Researcher: The target is an AsnC family transcriptional regulator from the Terrabacteria group: MITAFVLIRARGDRIAALGEAIAELPQVAEVYSVTGPFDLVALLRLQDLEELDDAVTQGILALEGVERTETLLAFRAYPKKLLDQGFALGGE

The starting binder is a nanobody: EVQLVESGGGVVQPGGSLRLSCAASGSTSHITVMYWYRQAAGIERELIATIFRVGITAYVDSVKGRFTISRDNSENTMYLQMNSLRAEDTGLYYCAATSKRGGISRKYWGQGTLVTVSS

Predicted complex (target, then binder):
């Protein structure tokens, strides 16, 4: 399981419609409107890096009104609840 | 389970038109994105058009302006209007759909309908 964050700059009149459409994509778990230099952030869950081309190039960038994207590939996660369980088992 | 059945394929002259249909049945309430793919002989299956439940569409460059995807969510049916057909449009056309529920996605495929564009 690969996690990625796609930062999306979009035409202002398209942001809400794009957010709804992007959330429909099979690789997309969540989509948020955000402040700052981008308009939307999509959280992706991928089986492999080939799915990134499907989600970003063929899914998101193909939509009218998407001006640019930047993709942040996550390489390490810090899950809050797993630390508590992991330390209990790891003390063994 | 979702079943997809394509229809409307046939033989047409260059410059002609065809309208393909894809009827979805079964557990259709969670269908989100629907697609048309095509496969020419000896070539990998390619995505040519996408339609979202909210009505937004996307097309590959080779069909843009000639093909129109649409859907009727109340009938669970998707359409592809193909105009200005060319010989290179000949191939097997597949409907596909994804369902998305609780973060789980599944993809379903139709059997395909043959389109032949010949003089």
């Amino acid at each position: 399981m690969i996690t990625a964050f796609v930062l999306i700059r979009a035409r202002g009149d398209r942001i809400a419609a794009l957010g709804e459409a992007i959330a429909e994509l099979p690789q997309v778990a969540e989509v948020y409107s955000v402040t700052g230099p981008f308009d939307l952030v999509a959280l992706l869950r991928l089986q492999d890096l080939e799915e990134l081309d499907d989600a970003v190039t063929q899914g998101i960038l193909a939509l009218e009104g998407v001006e640019r994207t930047e993709t942040l590939l996550a390489f390490r996660a810090y899950p809050k609840k797993l630390l508590d369980q992991g330390f209990a088992l790891g003390g063994e | 389970e979702v079943q997809l059945v394509e229809s409307g394929g046939g033989v047409v002259q260059p410059g002609g038109s065809l309208r393909l249909s894809c009827a979805a049945s079964g557990s259709t309430s969670h269908i989100t994105v629907m697609y048309w793919y095509r496969q020419a002989a000896g070539i990998e299956r390619e995505l040519i058009a996408t339609i979202f439940r909210v009505g937004i569409t996307a097309y590959v460059d080779s069909v843009k302006g000639r093909f129109t995807i649409s859907r009727d969510n109340s009938e669970n049916t998707m359409y592809l209007q193909m105009n200005s057909l060319r010989a290179e449009d000949t191939g097997l056309y597949y409907c596909a759909a994804t369902s998305k529920r609780g973060g789980i996605s599944r993809k379903y495929w139709g059997q395909g309908t043959l389109v032949t564009v010949s003089s």

Where do they meet?

Modeller: On the target's helical residues R14, A17, L18, E20, A21, A23, E24 and Q58, and its loop residues L25, P26, V28, A62 and L63. The binder's CDR1 lies against target E24, CDR2 covers the hydrophobic patch around A21 and L63, and CDR3 meets the loop at P26. Numbering is sequential along each chain, not by an antibody scheme.

All structures and outcomes here are computed, not measured. Each mutant is made from, and compared with, the best design so far, called the template.

Researcher: What does T98V in the binder's CDR3 do?

Modeller: It is predicted to improve binding greatly, and the mutant becomes the template. Both side chains rest on target P26, but valine replaces a hydroxyl with a methyl, which probably suits the nonpolar proline ring better. Elsewhere, binder V33 gains a backbone hydrogen bond to target E24, and binder K100 now leans on that same glutamate.

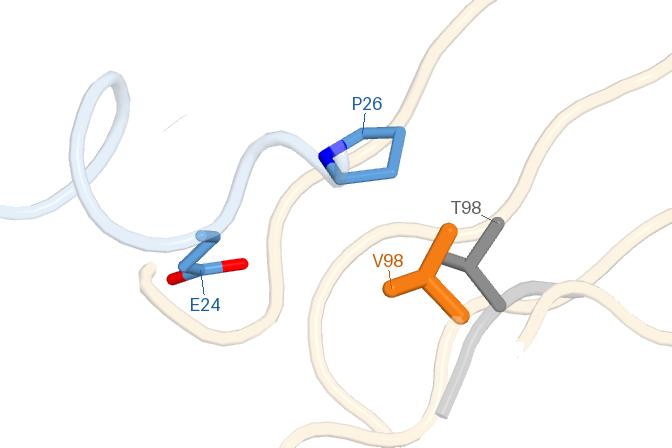
T98V beside target E24 and P26, with the old side chain gray, the new one orange and target residues blue. In every panel, a dashed line is a polar contact in that particular model; the description keeps to bonds found in a majority of the models.

Researcher: And F52Y in CDR2?

Modeller: That mutant is far less likely to bind, by the model. The phenylalanine sits among target A21, E24, L25 and L63, whereas with tyrosine the binder cannot be placed reliably. A plausible reason is that the added hydroxyl would have to shed its water in a largely greasy pocket.

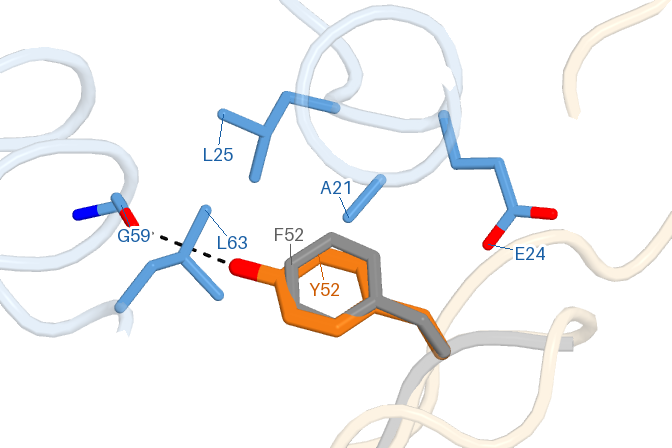
F52Y with target A21, E24, L25, G59 and L63.

Researcher: What about F52L together with S105Y in CDR3?

Modeller: Expect a much weaker binder, and a different pose. Binder L52 touches target Q58 instead of the phenylalanine's pocket. Binder S105 lies against target P26 and hydrogen-bonds to its backbone; Y105 instead bonds to target D53, lies on V56, T57 and L61, and pairs backbone to backbone with T69. The new contacts apparently don't repay the lost ones, though neither swap can be blamed alone.

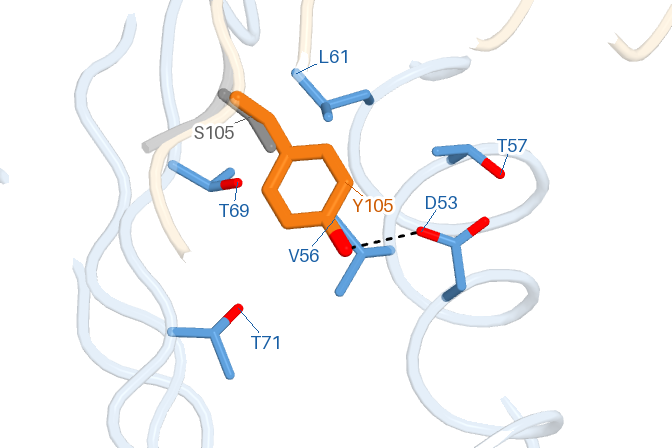
S105Y with target D53, V56, T57, L61 and T69, the template overlaid on the mutant's pose.

Researcher: How does F52R fare?

Modeller: It is a far poorer predicted binder. The pose changes, with the arginine forming salt bridges to target D53 and D54 rather than filling the pocket by L25 and L63. A charged group is probably ill suited to that pocket, and salt bridges elsewhere need not make up for leaving it.

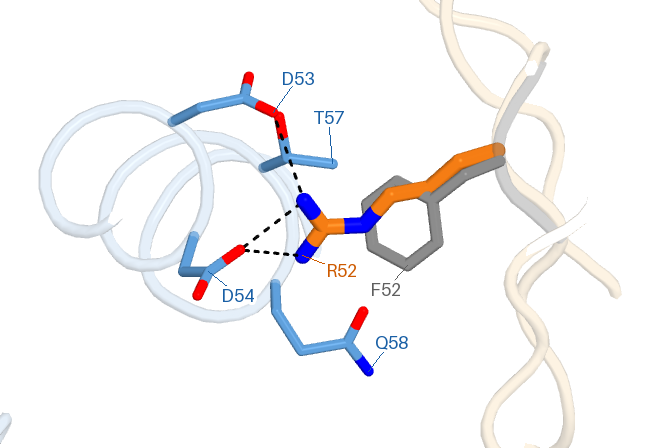
F52R with target D53, D54, T57 and Q58, the template overlaid on the mutant's pose.

Researcher: Suppose F52Y comes with V98I.

Modeller: The pair is predicted to impair binding severely. The template's F52 fills its pocket and its V98 rests on target P26, but the mutant has no trustworthy placement. Tyrosine does similar damage alone, so this says little about isoleucine at 98.

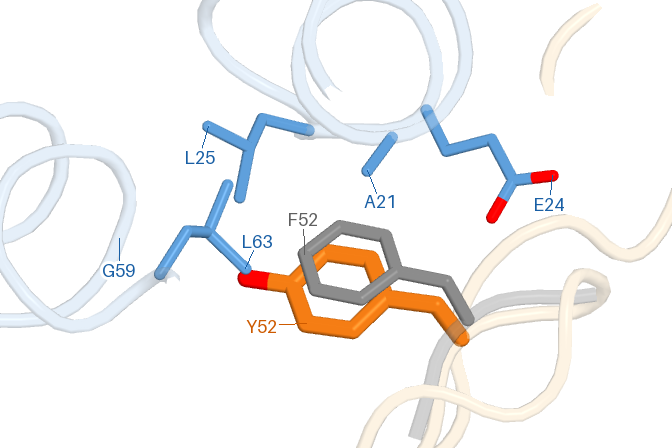
F52Y among target A21, E24, L25, G59 and L63.

Researcher: What happens with Y35H in CDR1 and V54I in CDR2?

Modeller: By the model, binding becomes much less likely. Binder Y35 only grazes target L25 and P26, while binder V54 sits on target A21 and makes a backbone hydrogen bond to E24. The mutant's position is too uncertain to read contacts from. Histidine's polarity or isoleucine's extra bulk could be responsible.

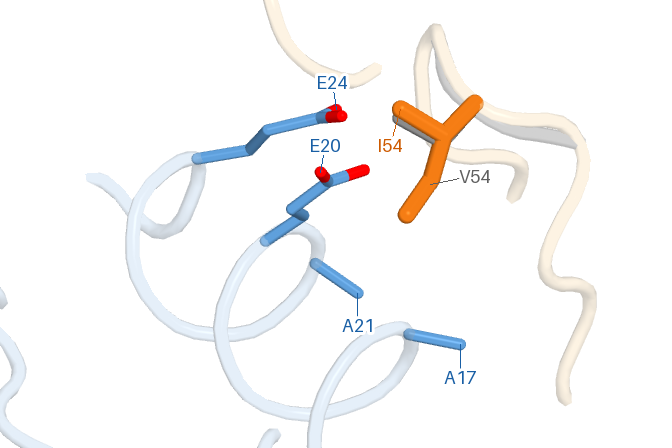
V54I with target A17, E20, A21 and E24, the mutant overlaid on the template's pose.

Researcher: And I56L with A58T, both in CDR2?

Modeller: This is expected to be a stronger binder, so both swaps join V98 in the template. Before the swaps, binder I56 touches target A17 and binder A58 touches target A62. The new side chains keep those partners, and each also reaches target L63. Leucine's different branching and threonine's greater size seem to cover the hydrophobic patch more fully, although their contributions can't be separated.

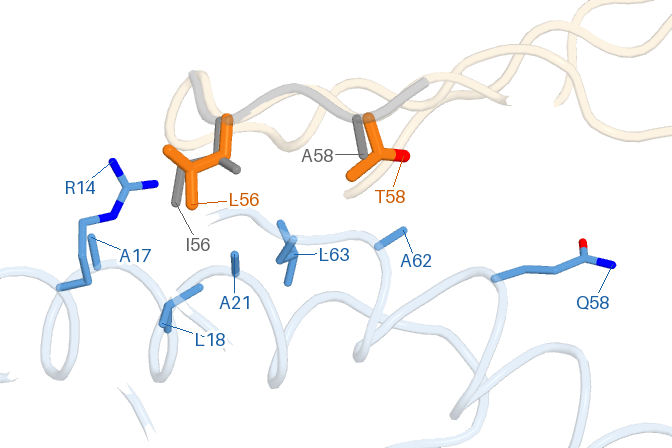
I56L and A58T with target R14, A17, L18, A21, Q58, A62 and L63.

Researcher: What does V33I in CDR1 give?

Modeller: A much poorer predicted binder. Valine lies against target E24, and isoleucine keeps that contact while adding L25. The contacts don't explain the loss; perhaps the larger side chain crowds a close fit.

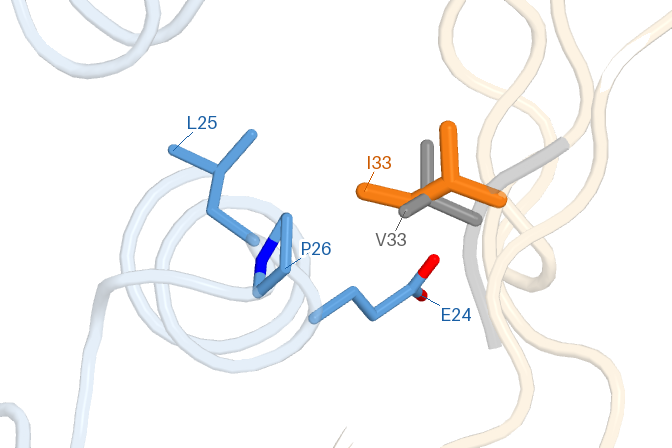
V33I beside target E24, L25 and P26.

Researcher: How about F52Y with its neighbour R53K?

Modeller: Predicted binding is badly impaired. In the template, binder F52 occupies the pocket and binder R53 makes a backbone hydrogen bond to target E24, but no dependable arrangement emerges for the mutant. The tyrosine could account for that by itself, so the lysine can't be judged here.

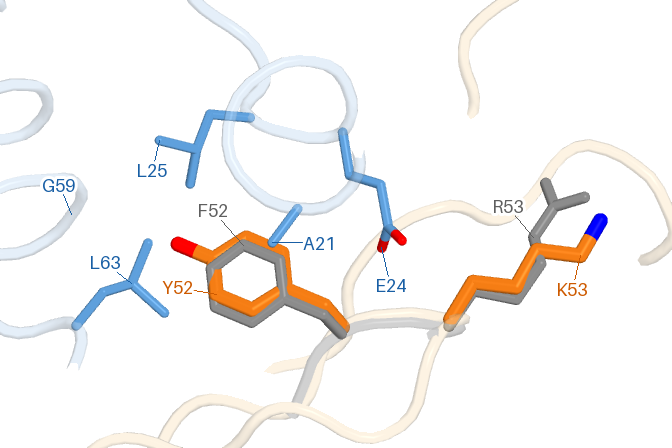
F52Y and R53K with target A21, E24, L25 and L63, the mutant overlaid on the template's pose.

Researcher: And T32Y in CDR1?

Modeller: It is expected to be a far weaker binder. Threonine nestles against target E24 and hydrogen-bonds to its backbone, and with tyrosine the model finds no convincing fit. Tyrosine also has a hydroxyl, but at the end of a long ring, probably too far out to serve the same purpose.

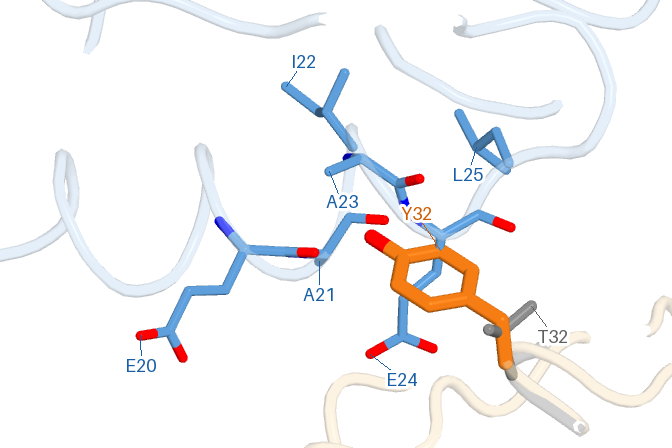
T32Y with target E20 through L25, the mutant overlaid on the template's pose.

Researcher: What about F52K plus K100L in CDR3?

Modeller: The model makes this mutant much less likely to bind. It adopts another pose, where binder K52 forms salt bridges with target D53 and D54 and touches Q58, recalling the arginine mutant. Binder K100 hydrogen-bonds to the backbone of target A23, L25 and V28. Leucine has no amino group on its side chain to do that, and makes no lasting contact. Either loss could matter.

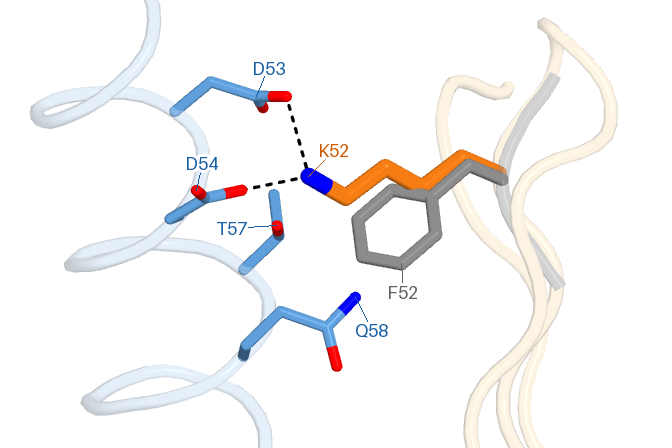
F52K with target D53, D54, T57 and Q58, the template overlaid on the mutant's pose.

Researcher: How do T32I and Y35F do together?

Modeller: They make a far poorer predicted binder, whose placement is unresolved. Each swap removes a hydroxyl, from the threonine bonded to target E24's backbone and from the tyrosine brushing target L25 and P26. Losing the threonine's bond would fit with T32Y, but the swap at 35 may contribute.

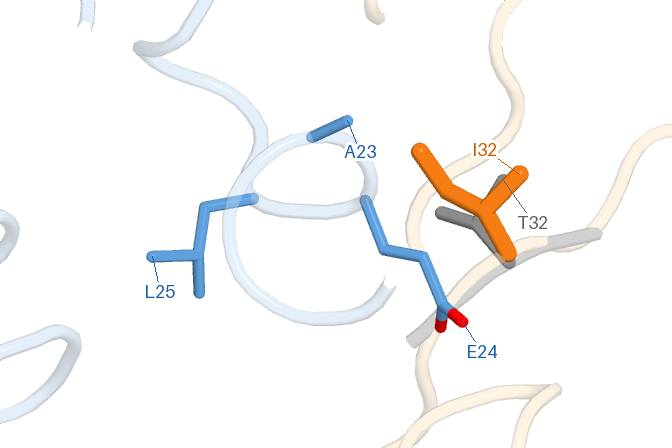
T32I with target A23, E24 and L25, the mutant overlaid on the template's pose.

Researcher: What about R53K alone?

Modeller: Predicted binding is about the same, and the template keeps arginine. Either residue hydrogen-bonds to target E24 through its own backbone, which probably explains why one long, positive side chain can stand in for another. That also points to tyrosine as the trouble in the earlier pairing.

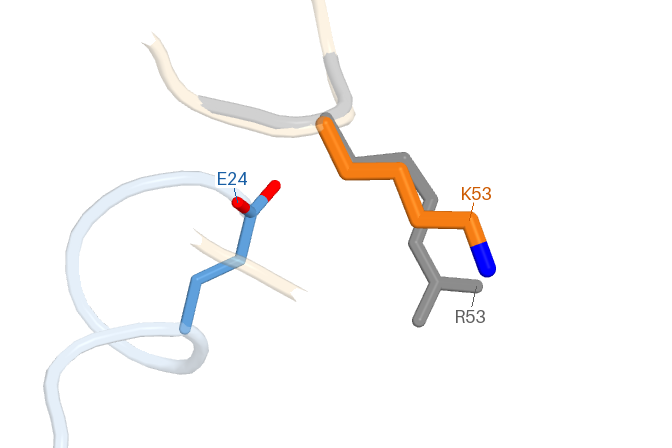
R53K beside target E24.

Researcher: And V54T?

Modeller: It is predicted to impair binding, so valine stays. Valine's contact with target A21 and its backbone hydrogen bond to E24 are lost, and threonine merely skims target E20 and E24. The shapes are similar, so the likely cause is a hydroxyl where the alanine favors a methyl, the reverse of the chemistry in T98V.

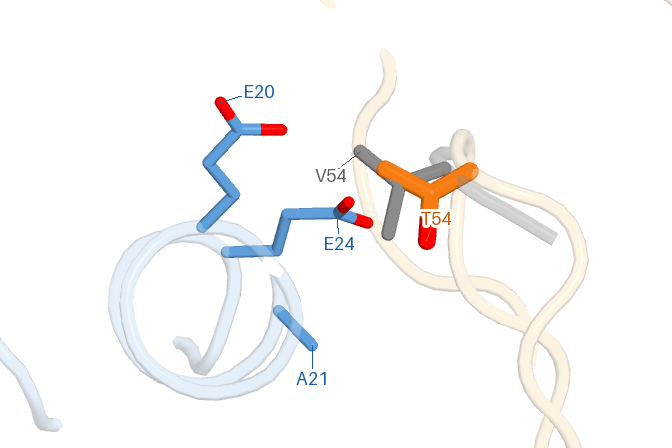
V54T beside target E20, A21 and E24.

Researcher: What comes of I104S and S105A in CDR3?

Modeller: The mutant is about as likely to bind as the template, by the model, and isn't carried forward. Binder position 104 has no persistent target contact with either residue. Alanine at 105 still rests on target P26 but lacks serine's hydrogen bond to its backbone, suggesting that bond adds little.

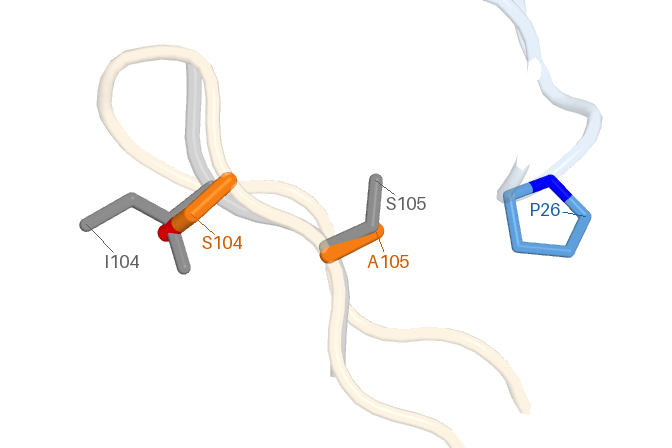
I104S and S105A with target P26.

Researcher: And T32V with F52Y?

Modeller: A much weaker binder is expected, and no pose can be trusted. Valine mimics threonine's shape but lacks its hydroxyl for bonding to target E24's backbone, while tyrosine adds one to the ring that fills the pocket. Since F52Y is so damaging alone, valine's share is unknown.

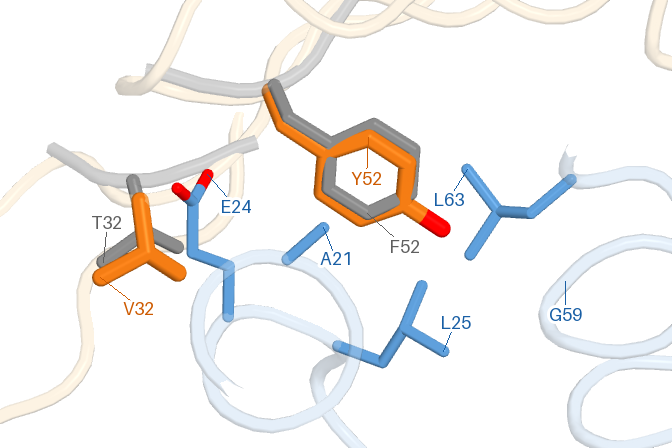
F52Y and T32V with target A21, E24, L25 and L63, the mutant overlaid on the template's pose.

Researcher: Which design comes out best overall?

Modeller: The one carrying T98V, I56L and A58T, a far better predicted binder than the start, with a confidently modelled interface. Its sequence is: EVQLVESGGGVVQPGGSLRLSCAASGSTSHITVMYWYRQAAGIERELIATIFRVGLTTYVDSVKGRFTISRDNSENTMYLQMNSLRAEDTGLYYCAAVSKRGGISRKYWGQGTLVTVSS

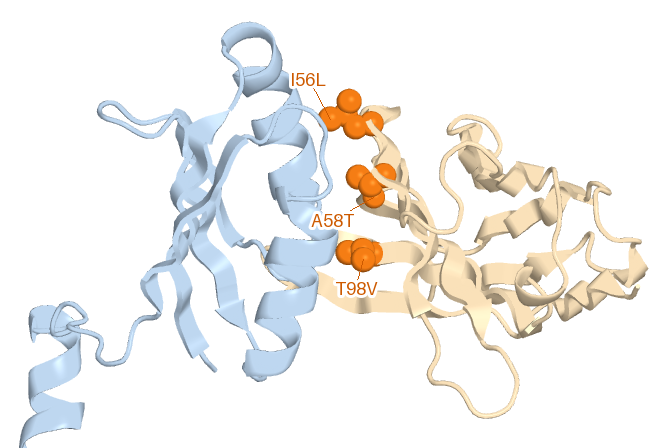
The whole final complex, target pale blue and binder pale orange, with the side chains from T98V, I56L and A58T as orange spheres.

Researcher: So what does this target want from a binder?

Modeller: The predictions favor closely fitted nonpolar contacts, combined with hydrogen bonds around target E24. Binder position 52 wants phenylalanine against target A21, E24, L25 and L63. Valine is preferred to threonine at binder 54 and 98, facing target A21 and P26 respectively. Binder L56 and T58, as a pair, extend the cover over target L63.

The favored design also keeps binder T32 and K100 bonded to the target's backbone, which suggests a small hydroxyl side chain at 32 and a long hydrogen-bond donor at 100, though K100 is never swapped alone. Binder 53 tolerates lysine, and 104 and 105 together tolerate serine and alanine.

In the binder, the predictions argue against a hydroxyl or positive charge at 52, extra bulk at 32 or 33, and polarity at 54. Swaps at 35 deserve caution, although they appear only alongside others. Extra contacts are not enough in themselves: the predicted gains come from small changes in shape and polarity that leave binder F52 in its pocket.